Side-chain changes in a minibinder for a Flavobacterium inclusion body protein

The site on this Flavobacterium inclusion body protein posed a mixed chemical problem: nonpolar side chains on its strands lay beside charged residues and loop backbone. A 70-residue helical minibinder had to cover the former while accommodating the latter. All structures and outcomes here were computed, and no affinity was measured.

Target sequence: METPLSVTQQVIYEILIVIDTNSIKNKWLMNDINEPIKIDKENWFTIYRKNNEDNSVHEISIDSKRNDKIIISGISIDGGSSDSIILNKIQNYKSIKKNIVSFKPICESKNKIFNNEEEGNELSVSNEKQNFIWFESVISDFGKSKIKISFSLYYLNSDGNQQDLYGQFWFPLEIKFYKADK

Starting binder sequence: TLYEYYRALQSSISSKVREELVKIILEELEKLYEKGDKQALVLIKIAKKSKYKGNSDTFLRAFKIYLFNR

Computed backbone of the complex, before any changes:
Amino acid sequence: METPLSVTQQVIYEILIVIDTNSIKNKWLMNDINEPIKIDKENWFTIYRKNNEDNSVHEISIDSKRNDKIIISGISIDGGSSDSIILNKIQNYKSIKKNIVSFKPICESKNKIFNNEEEGNELSVSNEKQNFIWFESVISDFGKSKIKISFSLYYLNSDGNQQDLYGQFWFPLEIKFYKADK
Amino acid sequence: TLYEYYRALQSSISSKVREELVKIILEELEKLYEKGDKQALVLIKIAKKSKYKGNSDTFLRAFKIYLFNR
């Protein structure tokens, strides 16, 4: 028996959350992990490949197909040189329709090759192990999904040799999935 | 095009070359921001925070996501 339908490849939509860690530290003191603080829109932004007319950095709008995949990762706006963030949890937050996404955390350790060119007349390359953390979900249906994204903020201590916990924070994010025409 | 600049940035091993490429990319992103692309402003902020040095891998990651789906 032949399969009459063509097989379509799953599309993966990657969303990068960018946290303005200095703006957070300027507004809130260090906090206890038991009482995460809700941050405001000026403190965070989204970057992703736009495929419709939406032009917001505080909402996500994607034309997709059922069973496509969405990935959410996060980074400090300064790239982790002095501050860093770790996404802790992504959960439903007051969505009317609750069966659109179900985010799961993924953690992988990968070797990363670094170029240390700034010394002398010779390039040098190093290979260092690095953890990659993201959340992923299948897009099970179309509509609006409202999620809560929780994260920890770390800062570089005064000696410059380790990062310490500054606090825990969260924000709401609305994701809209429309059916792609083709 | 921004895609061509991305490829050049990705393949560059010299920090001096990367800084010049990021500067060129920023000029194009400023034009896009003026036309209403709010994500271009976020990329500009990332590049300025890194002072165009040593942290181009972070900008490169954000720029790739801005340009492509996977």
């Amino acid at each position: 028996m032949e399969t009459p339908l063509s097989v379509t490849q799953q599309v993966i939509y990657e969303i990068l959350i960018v946290i303005d860690t200095n703006s957070i530290k300027n507004k809130w003191l260090m906090n206890d992990i038991n009482e995460p603080i809700k941050i405001d829109k000026e403190n965070w932004f989204t970057i992703y490949r736009k495929n419709n007319e939406d032009n917001s950095v505080h909402e996500i709008s994607i034309d997709s197909k059922r069973n496509d995949k969405i990935i959410i990762s996060g980074i400090s706006i300064d790239g982790g040189s002095s501050d860093s963030i770790i996404l802790n949890k992504i959960q439903n937050y007051k969505s009317i329709k609750k069966n659109i996404v179900s985010f799961k955390p993924i953690c992988e350790s990968k070797n990363k090759i670094f170029n240390n060119e700034e010394e002398g007349n010779e390039l040098s390359v190093s290979n260092e192990k690095q953890n990659f953390i993201w959340f992923e979900s299948v897009i099970s249906d179309f509509g609006k999904s409202k999620i809560k994204i929780s994260f920890s903020l770390y800062y570089l201590n005064s000696d410059g040799n380790q990062q310490d916990l500054y606090g825990q924070f969260w924000f709401p994010l609305e994701i809209k999935f429309y059916k792609a025409d083709k | 095009t921004l895609y061509e600049y991305y490829r050049a940035l990705q393949s560059s091993i010299s920090s001096k070359v990367r800084e010049e490429l990021v500067k060129i990319i920023l000029e194009e992103l400023e034009k896009l921001y003026e036309k209403g692309d709010k994500q271009a402003l976020v990329l500009i902020k990332i590049a300025k925070k890194s002072k165009y040095k040593g942290n181009s891998d972070t900008f490169l990651r954000a720029f790739k996501i801005y340009l492509f789906n996977r």

Each candidate was built on the best design so far and compared with it. All changes were to the binder.

The first candidate was p.Gln39His + p.Tyr66Val. Gln39, in helix 3, had packed against target Ile47, Lys50 and Val57 and hydrogen-bonded to the Tyr48 backbone; Tyr66, in helix 4, had only grazed the target. The pair was expected to reduce affinity. Val66 reached target Ile47, and His39 kept the hydrogen bond but packed only on Tyr48, perhaps because a rigid ring could not follow glutamine's path.

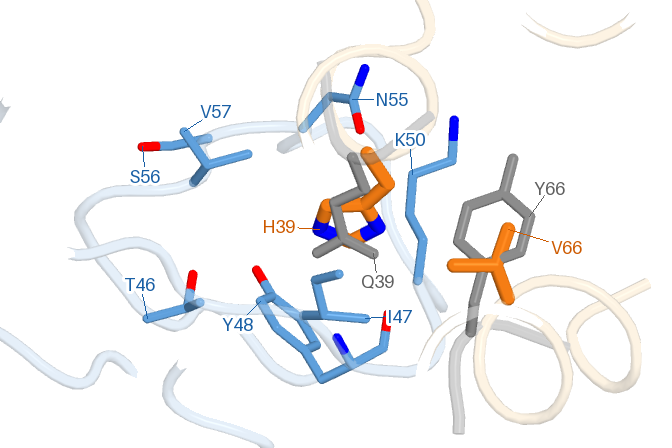
p.Gln39His + p.Tyr66Val near target Ile47, Tyr48, Lys50 and Val57, with old side chains gray, new ones orange and target residues blue. Dashes in these pictures mark polar contacts in a single prediction; the discussion ignores those that don't recur across predictions.

In p.Ile13Val + p.Leu43Trp, loop residue Ile13 had brushed target Leu123, and Leu43 in helix 3 had rested on target Ile47. A large reduction in affinity was expected. Val13 made no steady contact, Trp43 scarcely reached target Ile47, and binder Ile46 and Ile65 lost some nonpolar packing. The bulky indole may have unsettled its neighbours.

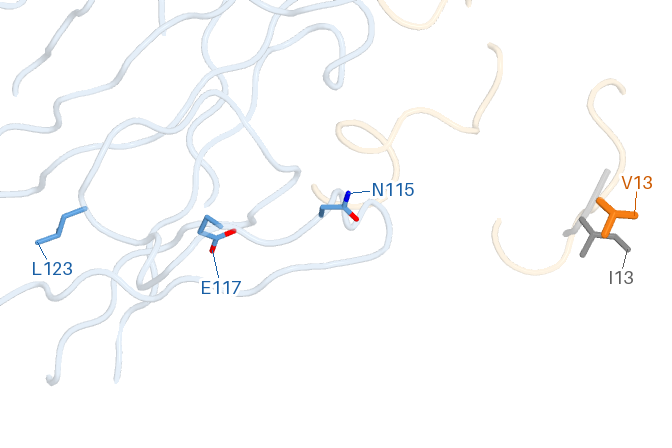
p.Ile13Val with target Asn115, Glu117 and Leu123.

Next, p.Asp37Leu + p.Asn55His altered loop residues lying loosely against target Asn55 and the target's Asp78 loop, respectively. Affinity was expected to fall. Neither replacement gained a firm contact, and binder Gly36 lost its backbone hydrogen bond to target Asn55, suggesting a shifted loop.

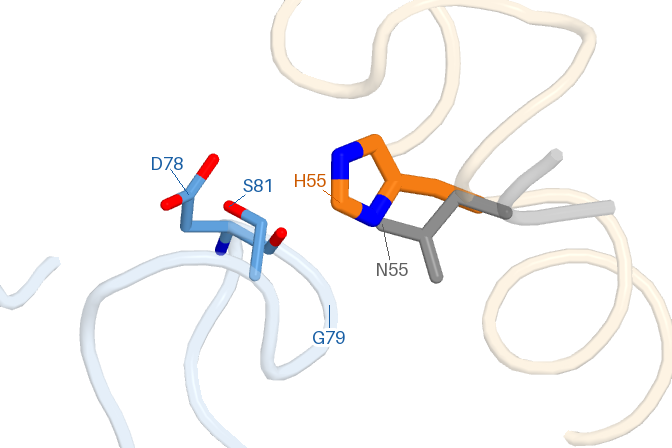
p.Asn55His with target Asp78, Gly79 and Ser81.

The candidate p.Asp37Leu + p.Ile65Asp paired the same loop change with one in helix 4, where Ile65 had packed on target Glu14, Leu16 and Ile47 and shared a backbone hydrogen bond with Arg49. This was expected to reduce affinity sharply, and the binder could not be placed reliably. Since Leu37 had previously allowed docking, the likelier cause was a carboxylate pressed against nonpolar residues and a like charge.

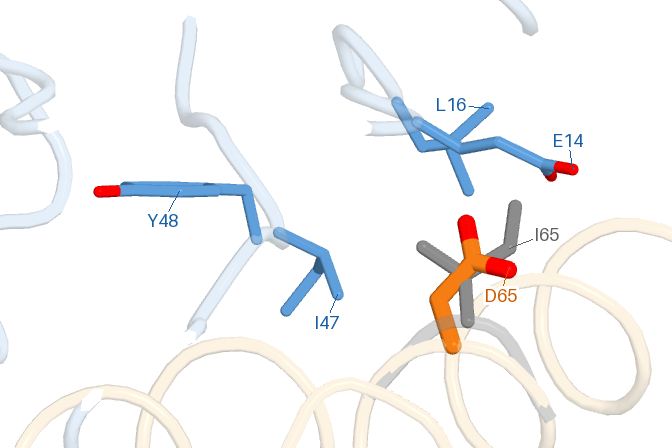
p.Ile65Asp with target Glu14, Leu16, Ile47 and Tyr48.

Then came p.Arg18His + p.Leu43Met + p.Lys49Arg + p.Asn55Arg. Binder Arg18 and Asn55 had made little or no contact, while Leu43 and Lys49 in helix 3 had packed on target Ile47 and Ile77, respectively. Expected affinity was essentially unchanged, so the starting design stayed. Flexible Met43 preserved its packing, and binder Arg49 formed salt bridges with target Asp20 and Asp78. Exposure to water may have limited their value.

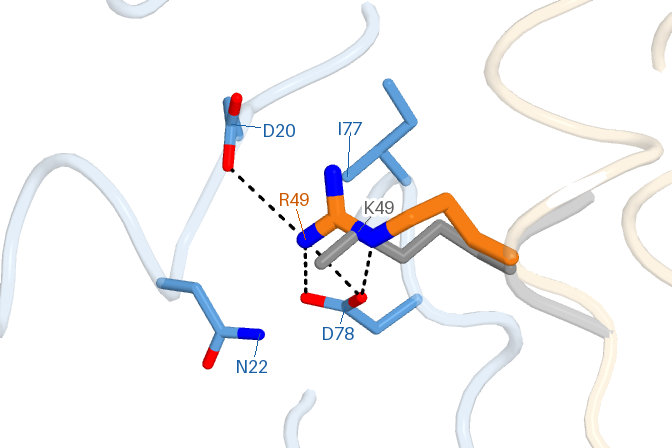
p.Lys49Arg with target Asp20, Asn22, Ile77 and Asp78.

With p.Arg61Phe + p.Leu67Ile, both in helix 4, the old residues had hydrogen-bonded to target Ser73 and, through the Leu67 backbone, to target Arg49. The changes were expected to reduce affinity. Both bonds disappeared, and although Phe61 packed on target Leu16 and Ile75, binder Thr58 lost its hold on Ile75. The added nonpolar contact apparently did not compensate.

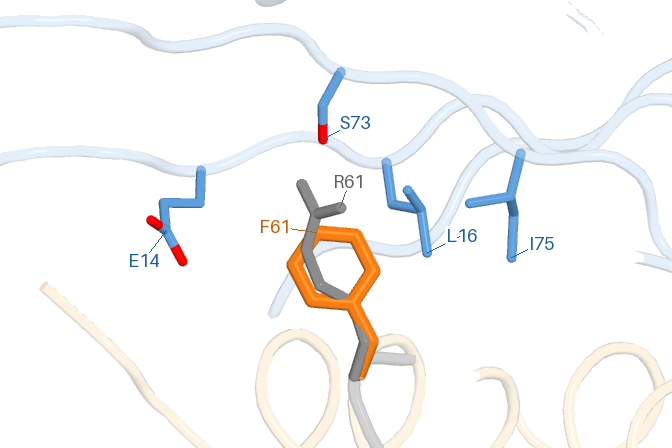
p.Arg61Phe with target Glu14, Leu16, Ser73 and Ile75.

The combination p.Gly36Asp + p.Ile65Ala + p.Leu67Tyr + p.Arg70Val replaced residues with backbone hydrogen bonds to target Asn55 (Gly36), Arg49 (Ile65 and Leu67) and Ile12 (Arg70). No appreciable difference in affinity was expected, and it was not retained. Ala65 still packed on target Leu16 and Ile47, while Tyr67 and Val70 lost their bonds. An extra hydrogen bond from Asp36 to target Asn55 and a salt bridge from binder Lys49 to target Asp78 may have offset those losses.

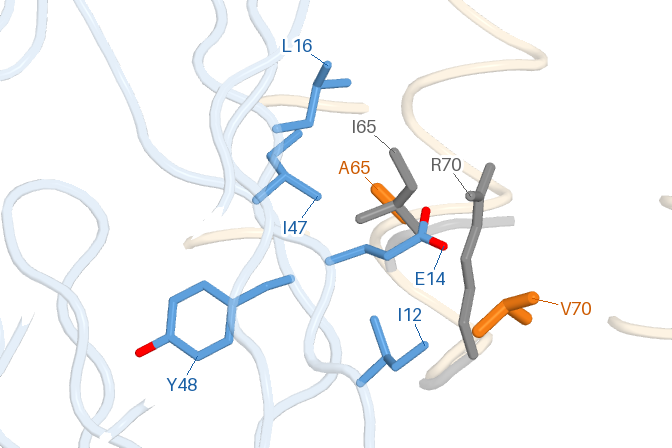
p.Ile65Ala + p.Arg70Val with target Ile12, Glu14, Leu16 and Ile47.

In p.Lys49Arg + p.Ala62Leu, binder Lys49 had leaned on target Ile77, and Ala62 in helix 4 had lightly touched target Leu16 and Ile47. Expected affinity dropped steeply, and no dependable binding arrangement emerged. Arginine at binder position 49 had been tolerated earlier, so leucine probably overfilled a tight space.

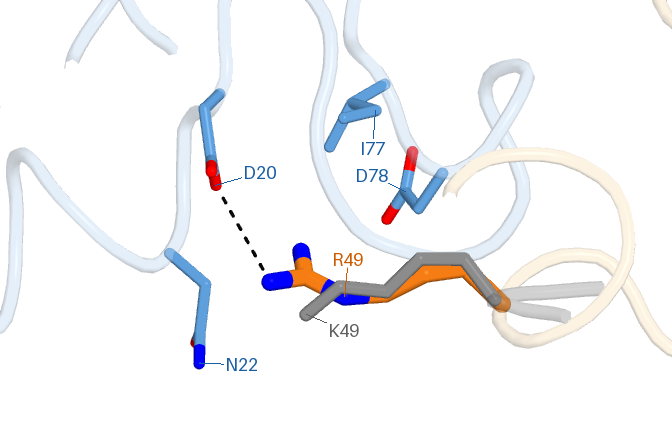
p.Lys49Arg with target Asp20, Asn22, Ile77 and Asp78.

The next candidate was p.Ile13Lys + p.Gln39Glu + p.Ile46Phe + p.Asn69Gly. Besides peripheral Ile13 and hydrogen-bonding Gln39, it replaced Ile46 in helix 3, which had covered target Val18 and Ile77, and Asn69 in the tail, which had touched target Tyr13 and Arg49. It was expected to reduce affinity. Glu39 formed a salt bridge with target Lys50, Phe46 exchanged Ile77 for Ile75 and Gly79, and Gly69 bonded to the target's Glu14 backbone. These contacts did not explain the decline.

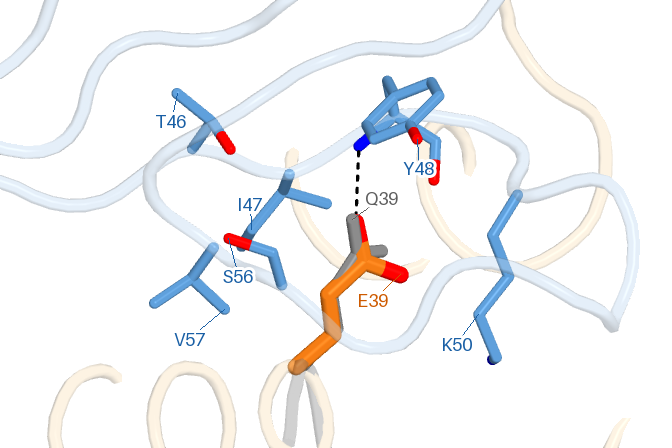
p.Gln39Glu with target Ile47, Tyr48, Lys50 and Val57.

In helix 4, p.Asp57Asn + p.Thr58Asn replaced an aspartate salt-bridged to target Lys112 and a threonine packed on target Ile75 and Gly79. The pair was expected to enhance affinity and became the best design so far. Asn57 gave up the salt bridge, whereas Asn58 kept the packing and added a hydrogen bond to the target's Ser76 backbone. That bond plausibly helped, although neither change was tried alone.

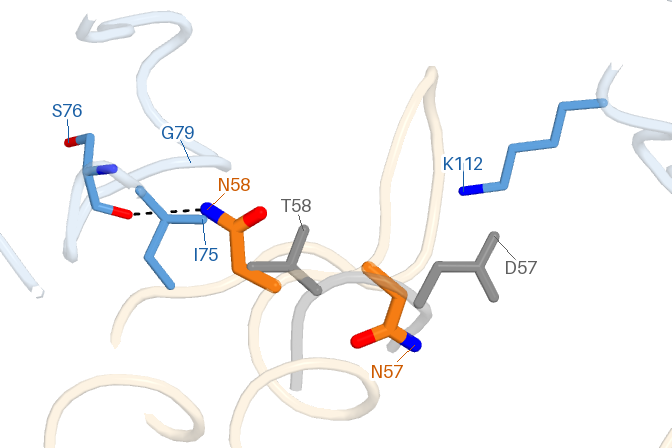
p.Asp57Asn + p.Thr58Asn with target Ile75, Ser76, Gly79 and Lys112.

On this background came p.Ser14Arg + p.Val42Ile + p.Phe68Trp + p.Arg70Met. Val42 in helix 3 had sat against target Val18, Phe45 and Ile47; the others had made marginal contact at most. A reduction in affinity was expected. Ile42 reached the same partners, but binder Ile65 lost its backbone bond to target Arg49. The larger side chains may have displaced helix 4 without adding useful packing.

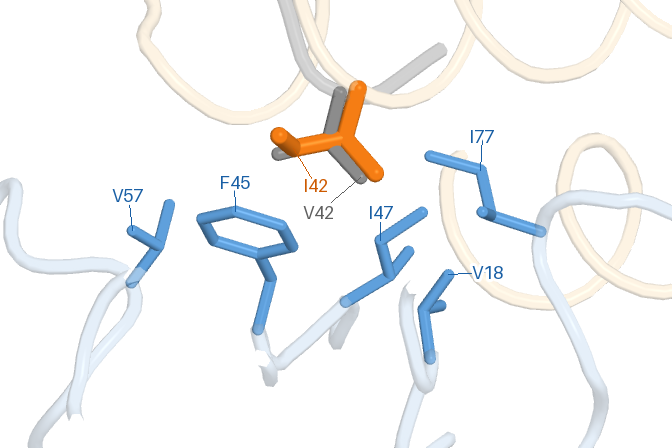
p.Val42Ile with target Val18, Phe45, Ile47 and Val57.

In p.Ile13Lys + p.Gln39Glu + p.Ser56Pro + p.Ile65Val, loop residues Ile13 and Ser56 had contributed little contact, while Gln39 and Ile65 had both packed on target Ile47. The set was expected to reduce affinity. Glu39 made no salt bridge with target Lys50 this time, and Val65 kept its packing but lacked the backbone bond to target Arg49. Glutamate near nonpolar Ile47 may have been costly, though p.Ile13Lys had accompanied it both times.

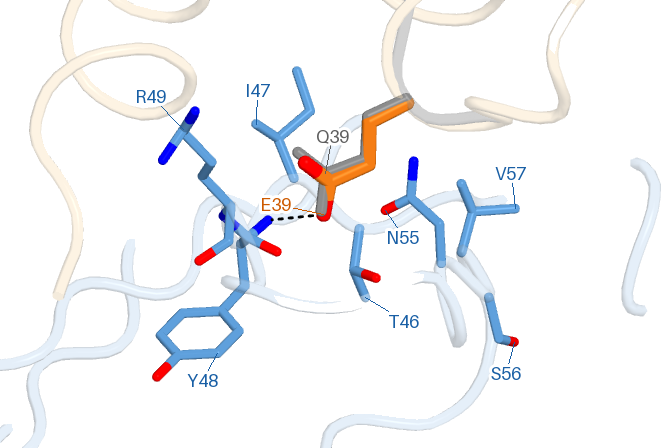
p.Gln39Glu with target Ile47, Tyr48, Arg49 and Val57.

The candidate p.Ser14Gly + p.Lys38Arg + p.Lys49Leu + p.Ala62Gly followed. Binder Ser14 had made no steady contact, Lys38 had packed on target Asn55, Lys49 on target Ile77 and Asp78, and Ala62 had skimmed target Leu16 and Ile47. Affinity was expected to fall substantially. Arg38 barely reached the target, and the backbone bonds from binder Gly36 and Ile65 vanished. Leu49 kept its partners but offered target Asp78 no countercharge, and Gly62 may have loosened helix 4.

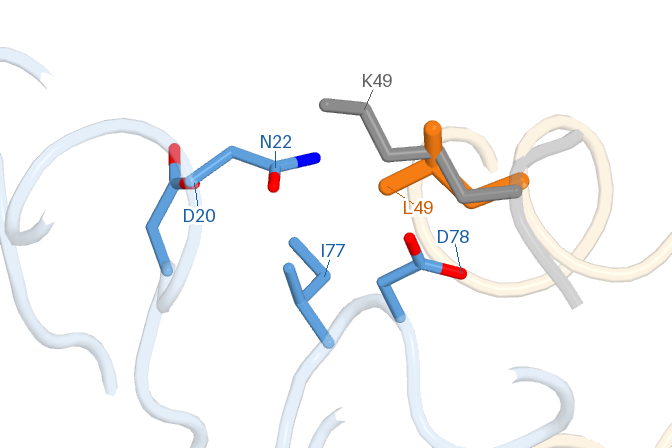
p.Lys49Leu with target Asp20, Asn22, Ile77 and Asp78.

With p.Ile46Met + p.Ala62Gly + p.Ile65His + p.Asn69Glu, Ile46 had packed on target Val18, Ala62 and Ile65 had faced target Leu16 and Ile47, and Asn69 had touched target Arg49. The combination was expected to reduce affinity. Met46 extended to target Ile77, but His65 lacked the backbone bond and Glu69 only grazed target Arg49. Glycine within the helix and a polar ring against the nonpolar patch were plausible liabilities.

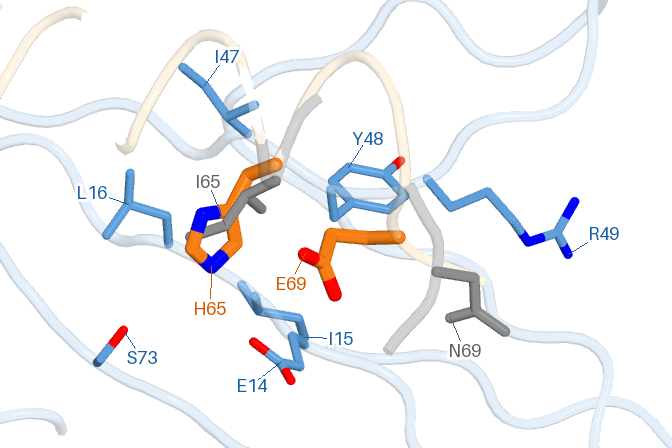
p.Ile65His + p.Asn69Glu with target Glu14, Leu16, Ile47 and Arg49.

In p.Lys38Ala + p.Ile46Met + p.Tyr66Trp + p.Asn69Gly, Lys38, Ile46 and Asn69 had packed on target Asn55, Val18 and Arg49, respectively, and Tyr66 had brushed target Ile47 and Arg49. These changes were expected to enhance affinity and were kept. Ala38 added a hydrogen bond from its backbone to target Asn55, Met46 spanned target Val18 and Ile77, and binder Gln39 regained target Val57. Trp66 and Gly69 touched only lightly, and binder Ile65 lost its Ile47 packing and backbone bond. Closer seating of helix 3 may have outweighed those losses, but no single change could be credited, and Met46 and Gly69 had each appeared in weaker candidates.

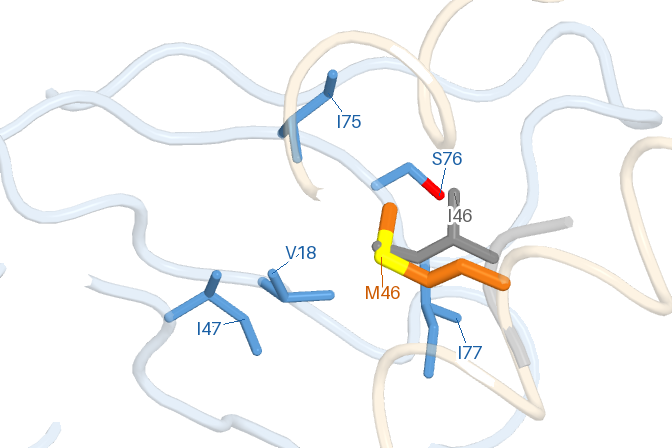
p.Ile46Met with target Val18, Ile47, Ile75 and Ile77.

The overall best design carried p.Lys38Ala + p.Ile46Met + p.Asp57Asn + p.Thr58Asn + p.Tyr66Trp + p.Asn69Gly. Its interface was modelled with confidence, and it was expected to enhance affinity greatly over the start.

Final binder sequence: TLYEYYRALQSSISSKVREELVKIILEELEKLYEKGDAQALVLIKMAKKSKYKGNSNNFLRAFKIWLFGR

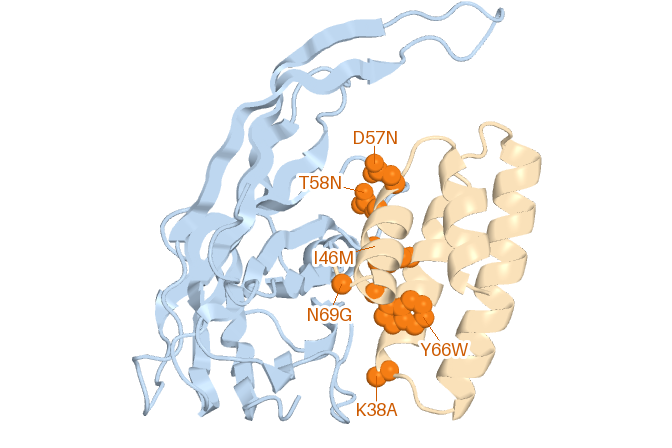
The final complex, with the target pale blue, the binder pale orange and side chains differing from the start as orange spheres.

The predictions favored aliphatic or flexible nonpolar side chains over target Leu16, Val18, Phe45, Ile47 and Ile77, supplied by binder Val42, Leu43, Met46 and Ile65, with a small alanine at position 62. Around them, they favored hydrogen bonds from binder Gln39 and Asn58 to the target's Tyr48 and Ser76 backbones, from Arg61 to target Ser73, and from the backbone at positions 36 and 38 to target Asn55. A positive side chain at binder position 49 suited the acidic edge at target Asp78, although added salt bridges brought no evident gain. With the caveat that changes always came in groups, the predictions argued against aromatic bulk at binder positions 43, 46 and 61, leucine or glycine at 62, histidine or glutamate at 39, and aspartate or histidine at 65.